The target is an acetyltransferase (GNAT) family protein from Bradyrhizobium lablabi.

Target sequence: MTIEVMQIAYHQQRNLSKSQMPYQIHEVNGVSFAATINAFNKLVPAWPELQQRHFTNGYWWFAYLDDKPVAFAGLVPFEPFPNIGYLKRCYVMPDHHGHGLQLRLMSAREVKAKQLGWTHLVSECRAENKFSVANFLKAGFELCEPEQPWEENSVYWVKRL

Starting minibinder: SREEERRLRRLRRFRFFLLILFYISPDPPIRRIAERYLRLAANASPEEIKRLLREFFREAEAAGIDLSEKFRRFLLDLLDI

Predicted structure:
């Protein structure tokens, strides 16, 4: 086998590997998929249980690889405001990090909020969560900082749609 | 305790509501009240949540601010009513 043939095979193999990870993002019905959403939510022990109103009043997405869900995210009304959405939950299984799934899930939720006629998105994350901080900035969110913070490790985010 | 945890969650939710109200409201009287209660809530203990909610309610009404049904229900839920 010549060097030229080996270089061609290497590039073809590399291209096939990249094409074998096509993620699909789909909105799902929160009530119908509540059990699967709850199973994902339990993977983060610090997260409280989701309540029935989150499934009935909220909007939910999965990212899939080969028909297997590998990430989830939610969008719920930010009560009592009639036109503000809260980006609730986003978990990507560790083996699927590094493929931009958090940003794609943020984009899908933003598209949905615009379709609903909502004017703002809000969220929060931990300050030490550098990936989430970077992704909120990339997605065009603004830091919403209280003059006197009540919790040192929380960062609050706002985006006008 | 469960009661303390519930009060803390409600205080944090009230703070977040005030922060967003302050940030997005175009109305100066609403922003001024939100800013005042943000400072009070930032230094409050969970036991003070009911007092702060009642004071916020009175101050908003005294300023002539017409709180919507949704806002009133939200505040009453935080008071556990």
């Amino acid at each position: 086998m010549t060097i030229e043939v080996m270089q061609i095979a290497y590039h073809q193999q590399r291209n096939l590997s990249k094409s074998q990870m096509p993620y699909q993002i789909h909105e799902v019905n929160g009530v119908s998929f509540a059990a699967t959403i709850n199973a994902f939510n339990k993977l983060v022990p610090a997260w409280p249980e989701l309540q029935q109103r989150h499934f009935t009043n909220g909007y939910w997405w999965f990212a899939y690889l080969d028909d297997k869900p590998v990430a989830f995210a939610g969008l719920v009304p930010f009560e009592p405001f009639p036109n503000i959405g809260y980006l609730k939950r986003c978990y990507v299984m560790p083996d699927h990090h590094g493929h931009g799934l958090q940003l794609r899930l943020m984009s899908a939720r933003e598209v949905k909020a615009k379709q609903l006629g909502w004017t703002h998105l809000v969220s929060e994350c931990r300050a030490e969560n550098k990936f989430s901080v970077a992704n909120f900035l990339k997605a065009g969110f603004e830091l919403c900082e209280p003059e006197q913070p009540w919790e040192e490790n929380s960062v609050y985010w706002v985006k006008r749609l | 305790s469960r009661e303390e945890e519930r009060r803390l969650r409600r205080l944090r939710r009230f703070r977040f509501f005030l922060l967003i109200l302050f940030y997005i409201s175009p109305d100066p009287p609403i922003r001024r009240i939100a800013e005042r209660y943000l400072r009070l809530a930032a230094n409050a203990s969970p036991e003070e949540i009911k007092r702060l909610l009642r004071e916020f309610f009175r101050e908003a009404e005294a300023a002539g601010i017409d709180l919507s049904e949704k806002f009133r229900r939200f505040l009453l839920d935080l008071l556990d009513i």

Every structure and outcome here is computed by a model that predicts the complex and scores its interface, and none is confirmed by experiment.

What do the binder mutations R12Y and F74T do together? R12, in helix 1, forms a salt bridge with target E151, while F74, in helix 4, rests against target P80.

Prediction: The pair is computed to be favorable, and this design becomes the parent, the basis for further mutations. Y12 lies against E151, and T74 touches target E79 as well as P80. Binder R9 and L75 gain contact with target P48 and P80, respectively, while binder N43 loses a hydrogen bond to target Q148. Smaller threonine may let helix 4 settle closer, but this trial cannot separate the mutations.

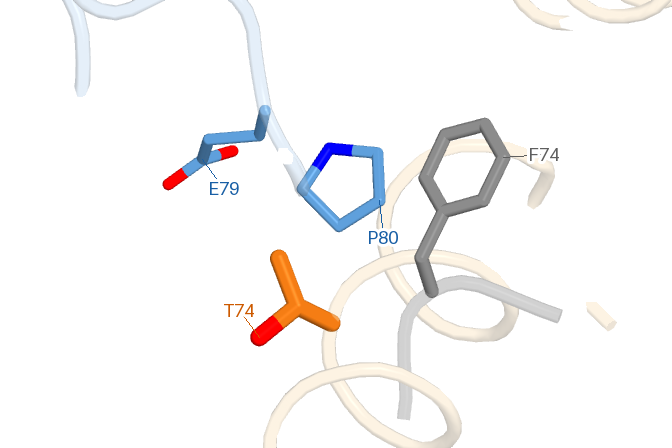
F74T beside target E79 and P80, with the old side chain in gray, the new one in orange and target residues in blue. Throughout, dashed lines are the polar contacts of just the one model drawn; the description keeps to bonds found in a majority of the models.

How does the parent respond to F16L with T74F? Binder F16, in helix 1, nestles among target F78, Y86, V122, S123 and Y156, and T74 touches target E79 and P80.

Prediction: Predicted affinity falls sharply, so the parent stays. L16 reaches only F78 and Y156, F74 touches only P80, and binder R9 and R13 lose their contacts. Leucine probably underfills the space the ring occupied, though either mutation could account for the drop.

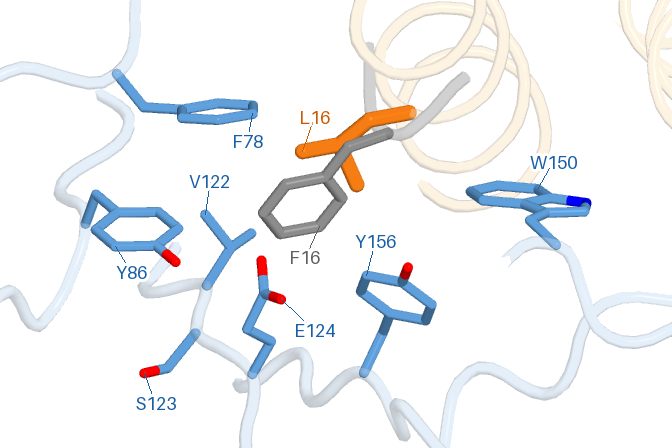
F16L among target residues including F78, Y86, V122 and Y156.

What about F16N with L21M? F16 sits in its largely aromatic pocket, and L21, further along helix 1, leans on target F81.

Prediction: This design is far inferior by the score and is set aside. The model cannot place the binder reliably, leaving no new contacts to interpret. A polar amide is plausibly a poor match for that pocket, but the methionine's share is unknown.

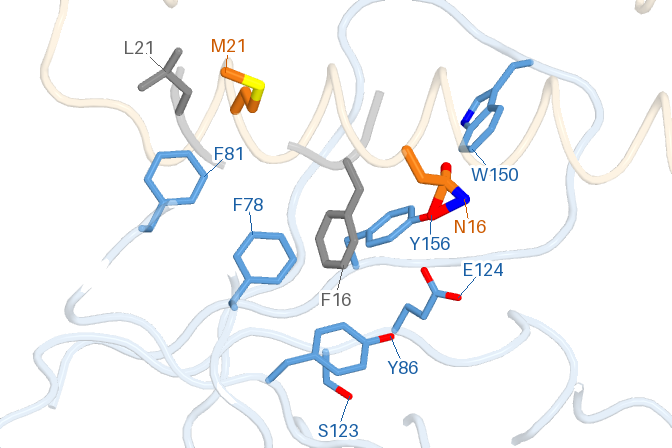
F16N and L21M, with target residues including F78, F81, Y86 and Y156.

What happens when F16G is paired with L38I? Alongside the pocket residue F16, this trial changes L38, which meets target W150 from helix 2.

Prediction: The pair is predicted to impair binding severely, and neither mutation is kept. G16 only grazes target W150 and Y156, and I38 hardly reaches W150. Binder I20 and Y23 gain contacts, but R9 and R13 lose theirs. Glycine likely leaves the pocket empty and may also destabilize the helix.

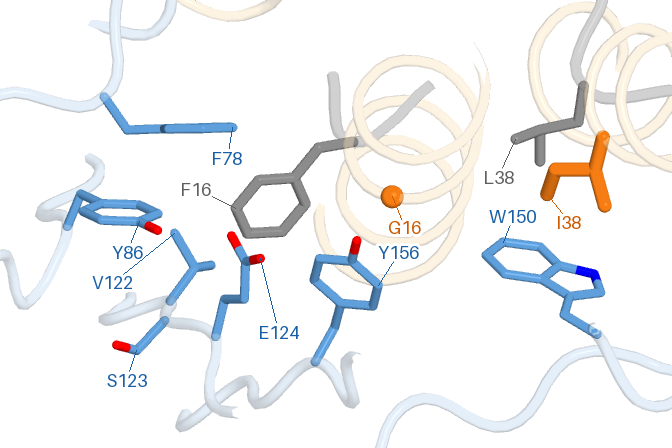
F16G and L38I, with target residues including F78, W150 and Y156.

How does F17L fare alone? Binder F17, in helix 1, lies against P80 and F81 in a target loop.

Prediction: It is computed to be strongly unfavorable and is dropped. L17 touches the same residues, but binder R13 leaves target F78 and sits near the like-charged target R53, and binder Y23 loses its hydrogen bond to target E142. The broad ring may help seat the whole helix.

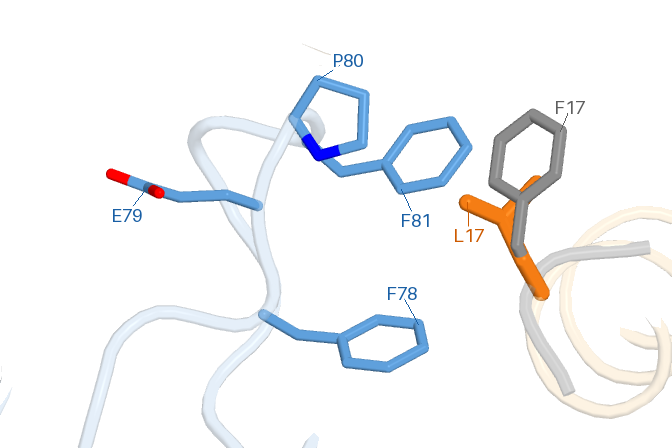
F17L beside target F78, E79, P80 and F81.

What does T74F do by itself? The parent's threonine contacts target E79 and P80.

Prediction: There is a large fall in predicted affinity, so T74 remains. F74 touches both residues too, but binder L75 loses P80. This isolates a preference for threonine over phenylalanine, perhaps because a bulky ring hinders the fit of helix 4 against the loop.

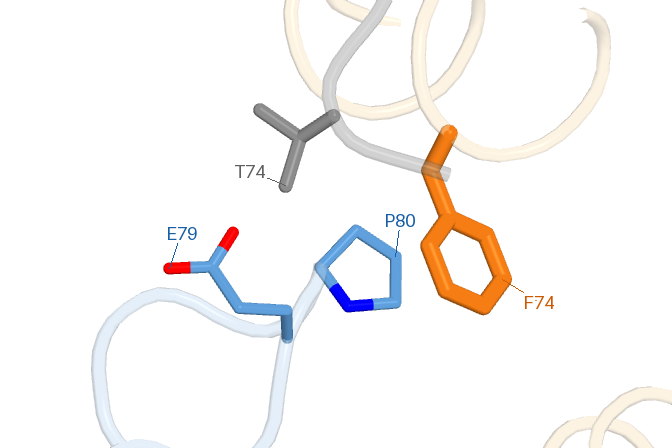
T74F next to target E79 and P80.

What comes of adding tyrosines through R15Y and A42Y? R15, in helix 1, lies along target W150, and A42, in helix 2, just brushes target Q148 and W150.

Prediction: By the score the result is far inferior, and the parent stands. Y15 touches target P149 and W150 and hydrogen bonds to the backbone of Q148 and W150. Y42 meets Q148, and binder Y12 hydrogen bonds to target E124. Meanwhile, binder R9 and R13 lose their contacts, suggesting that gains on one side of the site come at the other's expense.

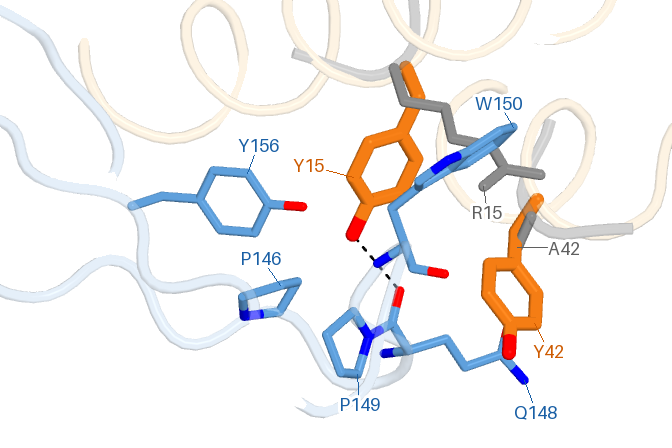
R15Y and A42Y, with target residues including Q148, P149 and W150.

What is the effect of L79F? Binder L79, in helix 4, makes no consistent contact with the target.

Prediction: L79F is predicted to improve binding and joins the parent. F79 has no regular target partner either. Elsewhere, binder Y23 gives up target E142 and V158 and hydrogen bonds to the backbone of target E145. The contacts do not explain the gain, which might arise from packing within the binder.

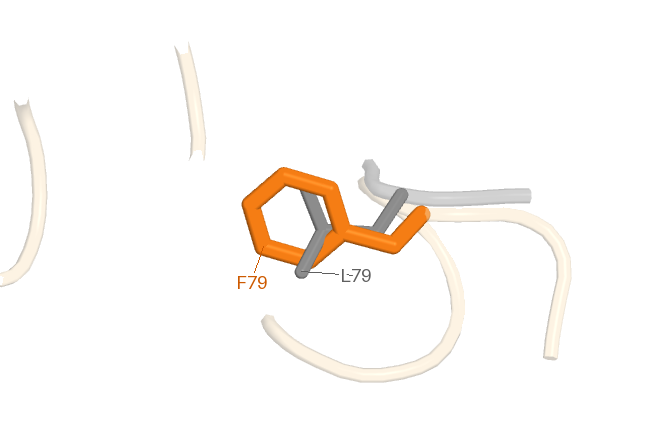
L79F, with no target residue close enough to be drawn.

How does T74F play out with F79 in place? T74 still sits against target E79 and P80.

Prediction: The mutation is again computed to be highly unfavorable and is discarded. F74 keeps both partners, while binder Y23 returns to its earlier contacts and binder I24 loses target H120. The ring's bulk may be shifting how the binder sits.

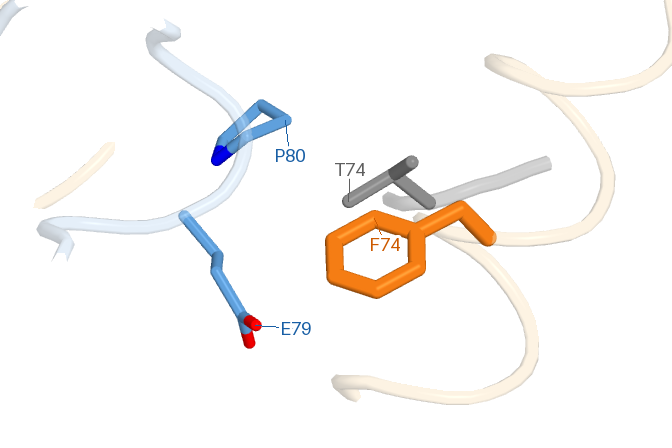
T74F with target E79 and P80.

What follows from R15K? In this parent, R15 lies along target W150 and forms a salt bridge with target E151.

Prediction: Predicted affinity falls, and arginine is retained. K15 still touches W150 but lacks the salt bridge, and binder F16 loses target S123. Charge alone seems insufficient: arginine's reach and flat guanidinium group may let it serve the ring and the carboxylate at once.

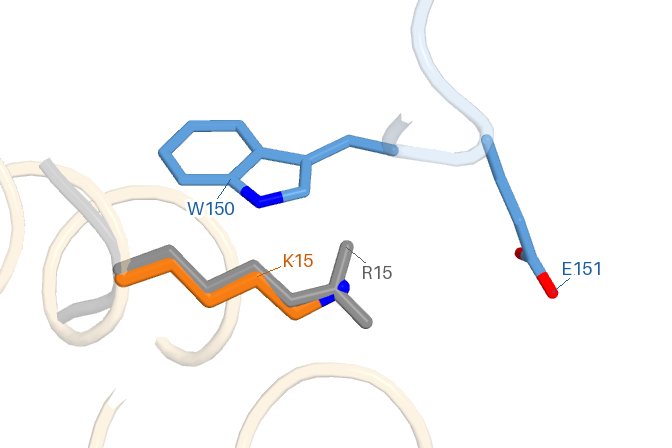
R15K beside target W150 and E151.

What does F17L do in the current parent? The F17 ring rests on target P80 and F81.

Prediction: It is predicted to impair binding greatly, so F17 stays. This time L17 touches target F78 instead, and neighboring binder F16 loses target V122 and S123. The details differ, but both leucine trials suggest that F17 helps position the rest of helix 1.

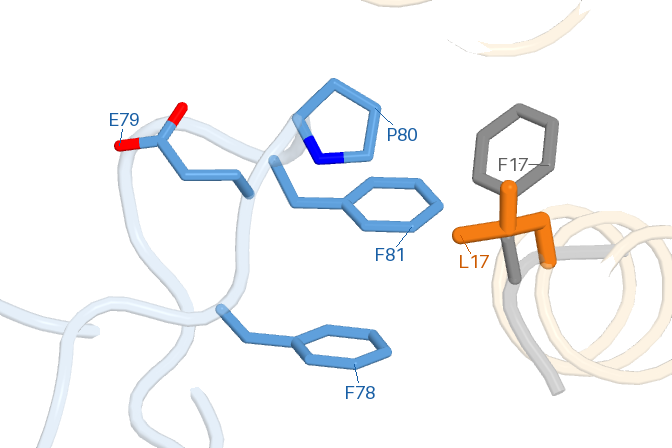
F17L with the target loop from F78 to F81.

How do Y12R and L78N fare together? Binder Y12 contacts target E151 and E152, while L78, in helix 4, only skims target E79.

Prediction: The combination is far inferior by the score and is not carried forward. R12 forms salt bridges with target E124 and E151, and N78 remains at the fringe of E79. Binder R13 loses its hold on target F78 and E79, which may outweigh the new ion pairs. Either mutation could be responsible.

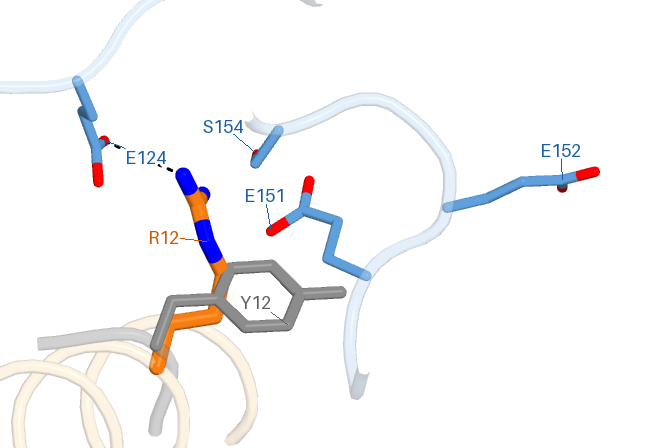
Y12R among target E124, E151, E152 and S154.

What about R13Q? From helix 1, R13 lies against target F78 and hydrogen bonds to the backbone of target E79.

Prediction: The swap is computed to be unfavorable, leaving the parent unchanged. Q13 makes no lasting target contact, and binder Y23 loses its hydrogen bond to target E145. Glutamine can donate hydrogen bonds but is probably too short to do so here.

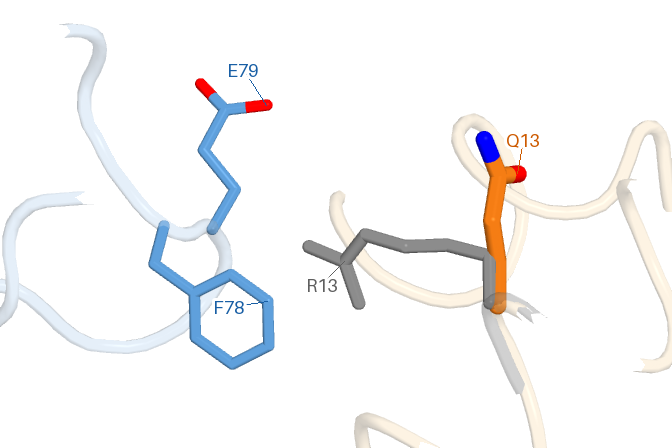
R13Q beside target F78 and E79.

What happens when T74F comes with I81P? T74 touches target E79 and P80, and I81, at the binder's C terminus, has no regular target partner.

Prediction: Predicted affinity falls steeply, and both mutations are dropped. F74 merely grazes E79, P81 finds no partner, and binder L38 and L75 lose target W150 and P80, respectively. This fits the other T74F trials and says little about proline.

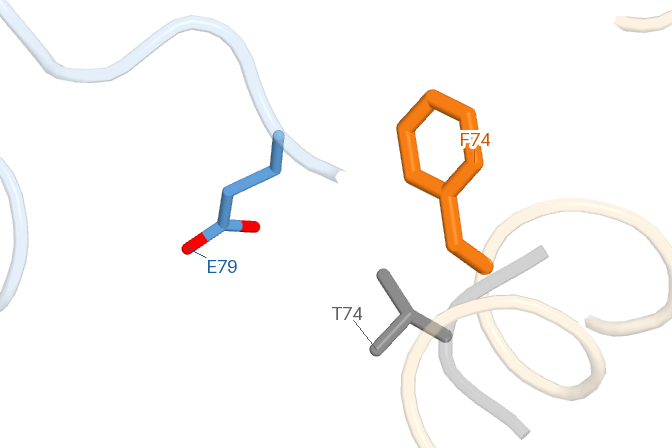
T74F near target E79, with the old binder laid onto the new pose.

How does F16I compare with the parent? F16 is surrounded by target F78, Y86, V122, S123 and Y156.

Prediction: F16I is computed to be strongly unfavorable and is rejected. Like leucine, isoleucine reaches only F78 and Y156, and binder I20 also loses target F81. With no second mutation involved, this is the clearest sign that the pocket favors a large, flat ring over a smaller hydrophobic group.

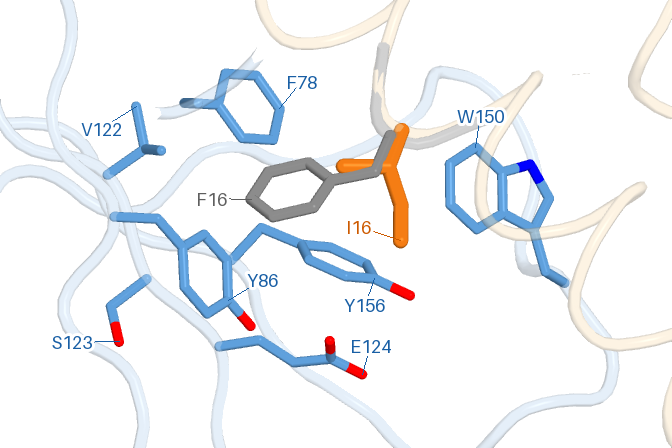
F16I among target residues including F78, Y86, V122, S123 and Y156.

What do I24L and L78N do as a pair? I24, in helix 1, contacts target F81, I84 and H120, and L78 lightly brushes target E79.

Prediction: Together they are predicted to impair binding severely, so the parent is kept. L24 retains only H120, N78 has no consistent contact, and binder R13 loses its hydrogen bond to E79. Isoleucine's branching may fit this spot better, but L78N, never tried alone, could also be the cause.

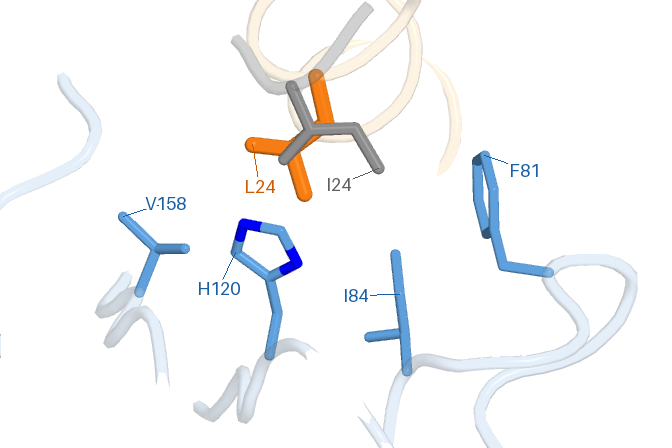
I24L among target F81, I84, H120 and V158.

The best design overall carries R12Y, F74T and L79F, and is far superior to the start by the score.

Final sequence: SREEERRLRRLYRFRFFLLILFYISPDPPIRRIAERYLRLAANASPEEIKRLLREFFREAEAAGIDLSEKFRRTLLDLFDI

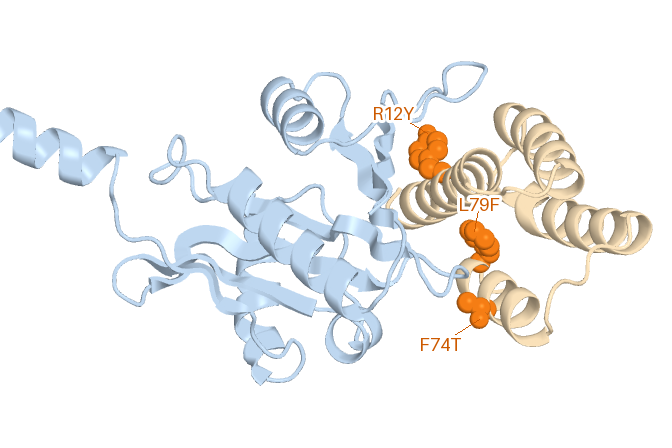
The final complex, with the target in pale blue, the binder in pale orange and side chains that differ from the start as orange spheres.

Against this target, the predictions favor a hydrophobic helix face flanked by arginines. Binder positions 16 and 17 do best with phenylalanine, one filling the pocket around target F78, Y86, V122 and Y156, the other covering target P80 and F81. Binder L19, I20, L21, Y23 and I24 extend that face, though no trial isolates them. Arginine is preferred at 13, reaching target F78 and the E79 backbone, and at 15, spanning target W150 and E151.

On helix 4, the predictions favor compact threonine at 74 and, for unclear reasons, phenylalanine at 79. Binder Y12 fits beside target E151 and E152, but its own contribution is unresolved. The changes they argue against are smaller side chains at 16 or 17, a bulky ring at 74, and shorter substitutes for those arginines. They also disfavor designs that gain hydrogen bonds or salt bridges while R13 loses its grip on the target loop.